# Side-chain replacements in a minibinder against a Gordonia peptidase C30 domain-containing protein

Target, a peptidase C30 domain-containing protein from Gordonia: MPGPKTITRLAAAAIALTSAAGLGAAATSEANAVTREYPLSHCIGLSPNVVDVPFLARRTIVSTYAGNAYIATDFTSYFPGGYQSSARLDWHNLATGKRGSKVSNVRVNPPYQGVHYFVIPVSQIGRGRVNVTFGAVNRNALWSIPSTSCSGSVVIP

Starting minibinder, 71 residues: QKLTRVQLIEKQIRYMPRMEELLKEAGIDEDKADELIQNFFNFKLVEAEASEDGDIDLDDDEFLAFLKKNQ

In silico complex, binder last:
């Protein structure tokens, strides 16, 4: 059975690879302000406001600017009453062996999306491949509820 | 030409060093400064979702007005 029309499949694959490679491979040796997103294993948690939609974080966005690595973990949640979110990012630079953590605190108010920003000096986190682990504790006046832990691998350019 | 959420977050990141300068000049504690920055940005994401072009304004006068209202 001779091969099918490979040209059509190669073109489609090239388009898909070009799109993925362009978005996923922007890690360069230059310390430019290149912004890229990286997937996380899913962080899932409950809102402390009982009737809200679950907290869900699935990615982190990384940019280097003015000597800092900015790691932004955006999340979705429906929270009509608002709540306090305290998140922790643990990082491990595979190139240098350095490890550390950073805390982010934000008041989550209506409506249904938010971001935790972690600002870490490049002199501290280093450049190259960094494994990250994210988790949040979401609380109101009555109780606190931790999310599951989620992780990913990012590149600090 | 509506901005994506990633583009909005990048725009916010580029503004952070200026916000840190303004907060320092106002004599605000570093602990409170971080929360004020994040709260301002999270409200600006709400504005972007409600706007037709999906964009936000990030300027010193608006941030200073936010600080007066939220101190």

The site consists mainly of target strands, which present the hydrophobic residues I61, Y65, Y70, V115 and Y117 alongside the charged R59 and D74. Binder helix 1 lies across this surface, while helix 2 meets the target's S104–R107 segment, Y117 and the loop bearing P111 and Q113. All structures and effects on binding described here are computed rather than measured.

## Trial 1: V6M

V6M, in helix 1, is predicted to be neutral and is not retained. Methionine keeps valine's contact with target I61 and also reaches T35, but binder I9 and V46 lose their contacts with target I61 and P111, respectively, perhaps offsetting the gain.

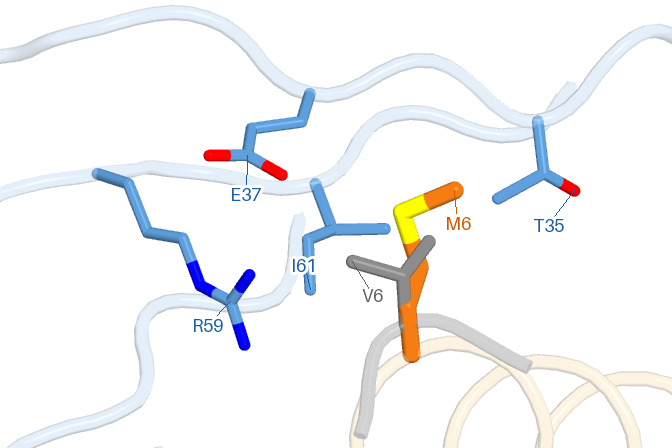
V6M, with the old side chain in gray, the new one in orange, and target T35, E37, R59 and I61 in blue. Dashes in these pictures mark polar contacts in a single prediction; some don't hold up in repeat predictions, and the text doesn't count them.

## Trial 2: V46G

With V46G, in helix 2, the modelled interface improves, and the variant becomes the parent sequence. Valine rests against target P111, whereas glycine only grazes Y112. Binder Q38 gains a hydrogen bond to the target's N105 backbone, so removing the side chain may let the helix settle more favorably.

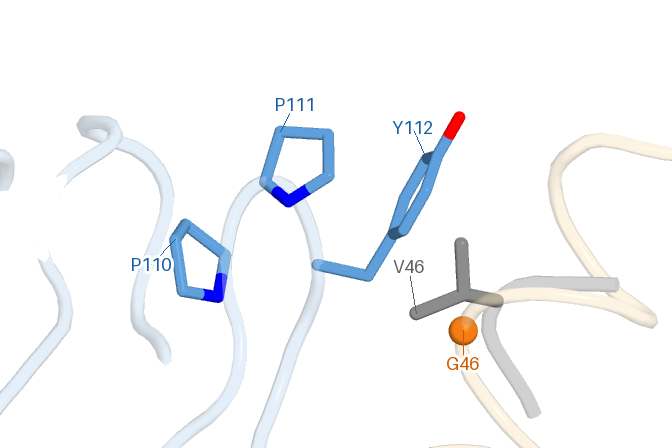
V46G beside target P110, P111 and Y112.

## Trial 3: F41N

F41N, in helix 2, is predicted to strengthen binding and is carried forward. Both side chains lie against target Y117, which binder I9 ceases to contact. A smaller, polar residue may fit better here, although the contacts do not explain the gain.

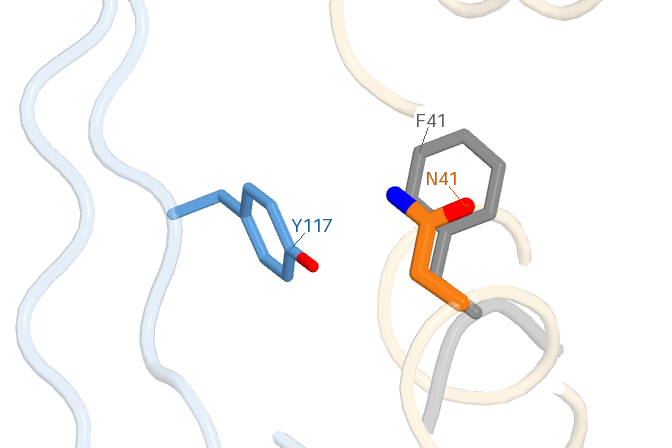
F41N beside target Y117.

## Trial 4: I9Y

Predicted binding is essentially unchanged by I9Y, and the parent sequence stands. In helix 1, isoleucine contacts target V115; tyrosine adds I61, Y117 and D74, hydrogen-bonding to the last. The cost of burying polar groups may cancel the benefit of this wider reach.

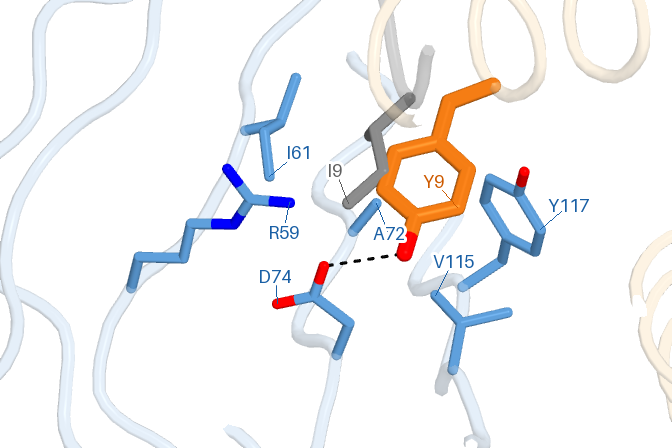
I9Y among target R59, I61, A72, D74, V115 and Y117.

## Trial 5: R5N/I9L

R5N/I9L, in helix 1, is predicted to weaken binding and is discarded. Asparagine replaces arginine's like-charge approach to target R59 with a hydrogen bond, but forfeits the salt bridge to D74 and the hydrogen bonding to Q113. Leucine at position 9 contacts target I61 instead of V115. The lost arginine interactions are a plausible cause, though the replacements are not separated.

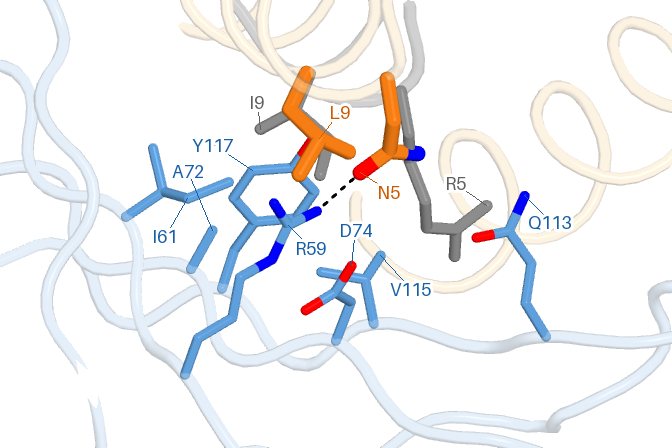
R5N/I9L with target R59, I61, D74, Q113 and V115.

## Trial 6: Q12W/R14H

The modelled interface deteriorates sharply with Q12W/R14H, and neither helix 1 replacement is kept. Glutamine hydrogen-bonds to target Y117, which the bulky tryptophan scarcely reaches. Histidine, like arginine, lies against target Y65. The lost hydrogen bond suggests a cost at position 12, but histidine may also contribute.

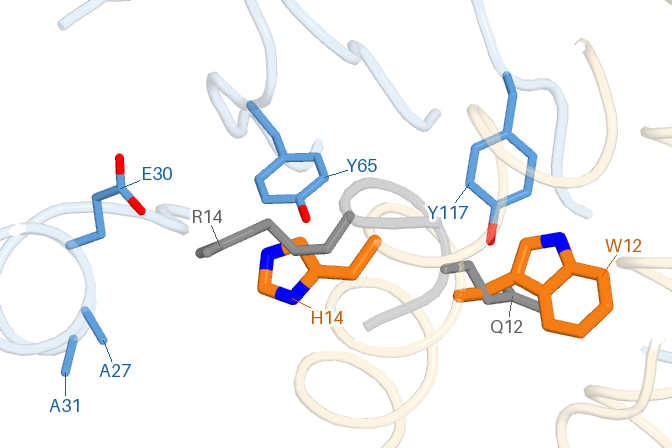
Q12W/R14H with target A27, E30, A31, Y65 and Y117.

## Trial 7: E10K/N41Y

E10K/N41Y is predicted to be strongly deleterious and is dropped. In helix 1, glutamate rests against target T35 and hydrogen-bonds to it, whereas lysine, whose side chain cannot accept such a bond, makes only glancing contact. Tyrosine keeps position 41 against target Y117 but restores the aromatic bulk removed in trial 3. Either change could be responsible.

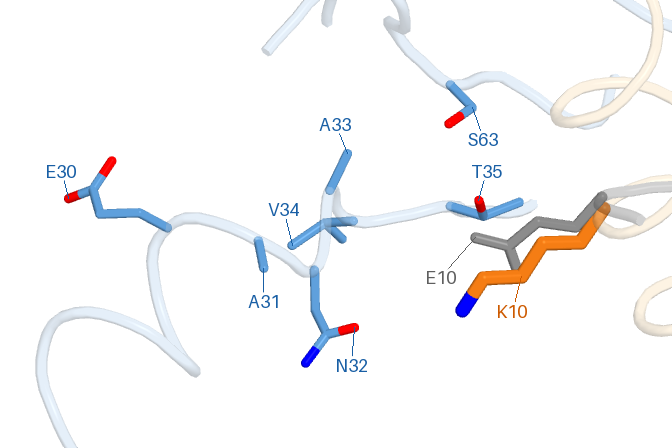
E10K near target A33, V34, T35 and S63.

## Trial 8: M16L

Predicted binding is weaker with M16L, so methionine stays. From helix 1, it spans target Y70 and Y117, whereas leucine contacts only Y70. The shorter, branched side chain apparently cannot bridge the rings, and new contacts from binder I9 and Q12 to target Y117 do not compensate.

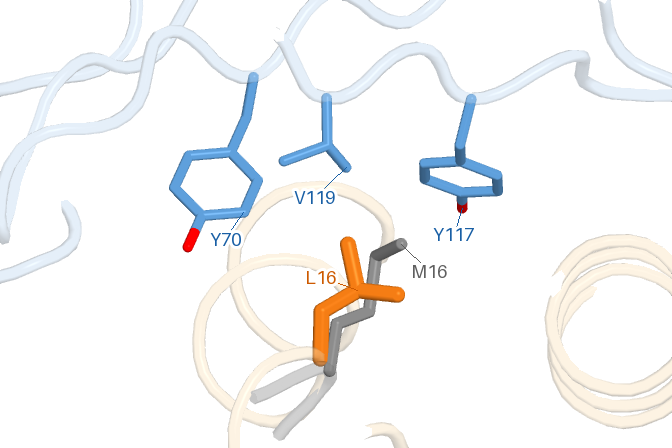
M16L beside target Y70, Y117 and V119.

## Trial 9: R14Q

R14Q is predicted to be neutral and is not adopted. Glutamine leans on target Y65 as arginine does, suggesting that this contact does not require a positive charge.

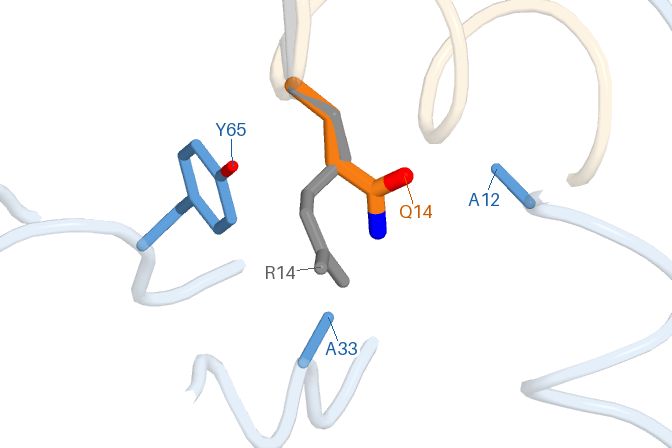
R14Q with target A12, A33 and Y65, the old binder superposed on the new pose.

## Trial 10: R14P/L67V

R14P/L67V is predicted to improve binding, and both replacements enter the parent sequence. Proline preserves the contact with target Y65, while binder I13 gains target Y65 and binder I9 gains target I61 and A72. Position 67, in helix 3, has no persistent target contact before or after. Proline's constrained backbone may reseat helix 1, but an indirect effect of valine cannot be excluded.

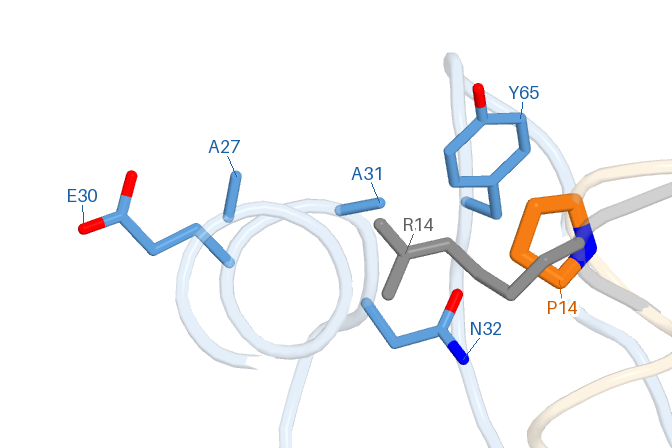
R14P with target A27, E30, A31, N32 and Y65.

## Trial 11: R5K

R5K leaves predicted binding about the same, and arginine remains. Lysine maintains the salt bridge to target D74 and hydrogen bonding to Q113, without the close approach to R59. Either long, positively charged side chain appears to serve.

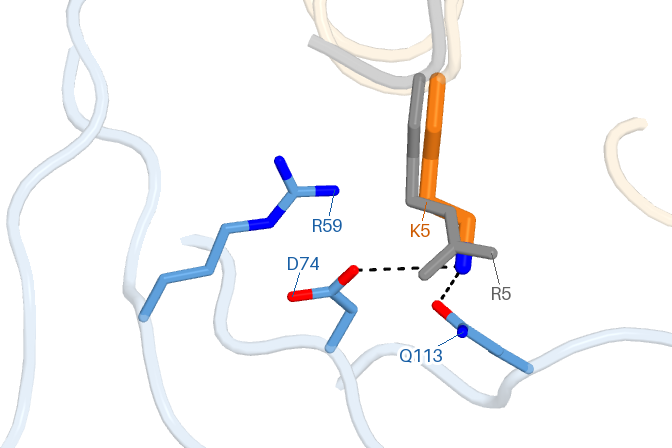
R5K beside target R59, D74 and Q113.

## Trial 12: Q38N

Q38N, in helix 2, is predicted to be neutral and is not kept. The shorter amide loses the hydrogen bond to the target's Y117 backbone, but preserves those to S104 and the N105 backbone and still lies against V106 and Y117. The pose shifts, possibly accommodating the reduced reach.

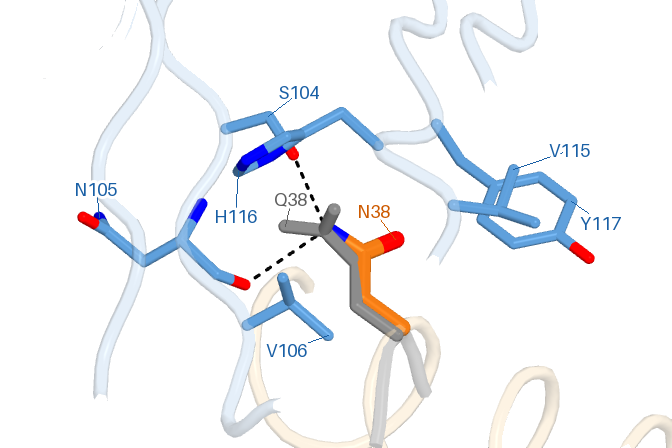
Q38N with target S104, N105, V106 and Y117.

## Trial 13: M16F

With M16F, predicted binding is comparable, leaving the parent sequence in place. Phenylalanine spans target Y70 and Y117, as methionine does, and adds V119. Elsewhere, binder I9 loses target A72, and binder Q38 its hydrogen bond to target N105. Taken with M16L, this suggests that reaching both tyrosines matters more than added bulk.

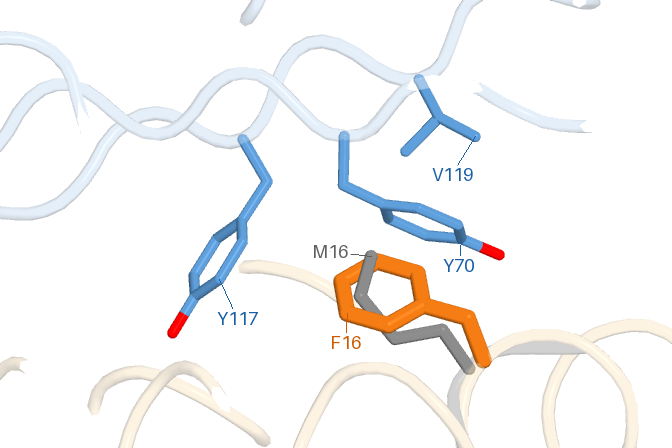
M16F beside target Y70, Y117 and V119.

## Trial 14: N39L

N39L, in helix 2, has no appreciable effect on predicted binding and is set aside. Asparagine contacts target R107 and hydrogen-bonds to its backbone; leucine merely brushes R107 and N109. Binder E35 also loses its hydrogen bond to target Q84. These bonds may offer little advantage over hydration.

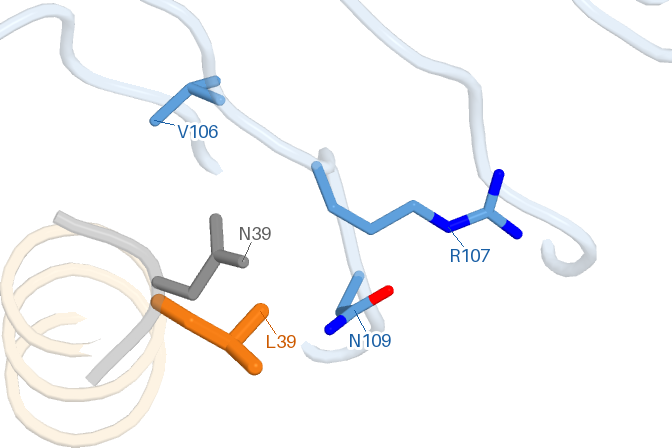
N39L near target V106, R107 and N109.

## Trial 15: R5Y/N42L

R5Y/N42L is predicted to impair binding severely and is rejected. Tyrosine contacts target Q113 and V115 and bonds to the Q113 backbone, but cannot form the D74 salt bridge. In helix 2, leucine trades asparagine's hydrogen bond to the target's V115 backbone for contacts with V106 and G114. Both polar losses may matter, and their shares are unresolved.

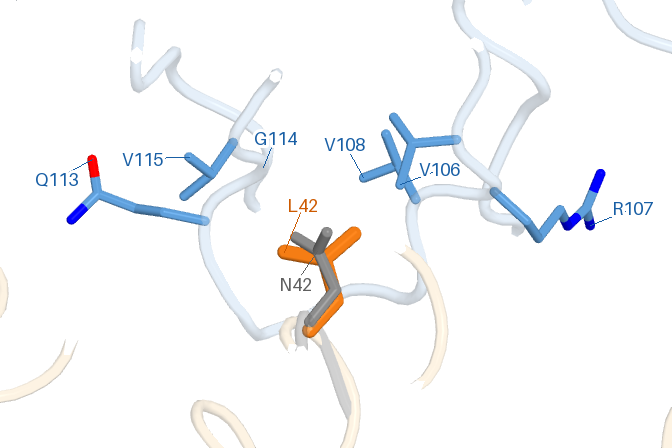
N42L with target V106, Q113, G114 and V115, the old binder superposed on the new pose.

## Trial 16: D34E

D34E, in helix 2, is predicted to be neutral and is not retained. Aspartate makes no lasting target contact, whereas the longer glutamate forms a salt bridge with target K102. Solvent screening at the interface edge may limit its value.

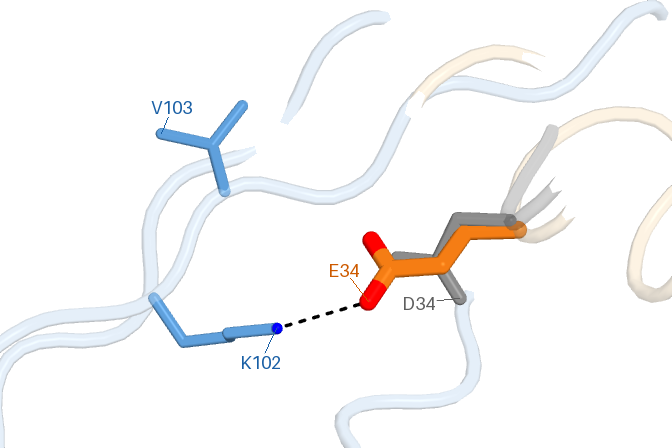
D34E beside target K102 and V103.

## The resulting design and the target's preferences

The best design carries R14P/F41N/V46G/L67V: QKLTRVQLIEKQIPYMPRMEELLKEAGIDEDKADELIQNFNNFKLGEAEASEDGDIDLDDDEFLAFVKKNQ

Its predicted binding is much stronger than that of the starting sequence, and its interface is modelled with confidence.

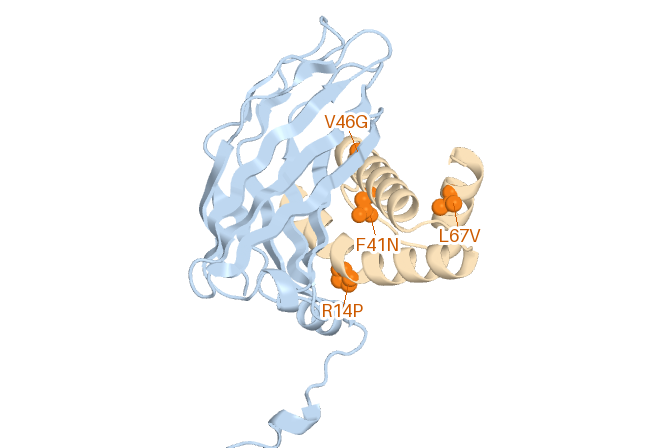
The final complex, with the target in pale blue, the binder in pale orange and the side chains that differ from the start as orange spheres.

On helix 1, the predictions favor hydrophobic V6, I9, I13 and P17 over the target strands, with methionine or phenylalanine at position 16 to span target Y70 and Y117. They also appear to favor arginine or lysine at position 5 for target D74, and hydrogen bonds from binder E10, Q12 and N42 to target T35, Y117 and the V115 backbone, respectively, although these interactions are removed only in paired replacements.

On helix 2, the predictions accept either amide at position 38, and prefer asparagine to phenylalanine at 41 and glycine to valine at 46. Proline at 14 and valine at 67 are favored as a pair. Leucine at 16, aromatic bulk at 41 and combinations that strip away the polar anchors are disfavored, while extra contacts from positions 6, 9 or 34 do not by themselves ensure stronger predicted binding.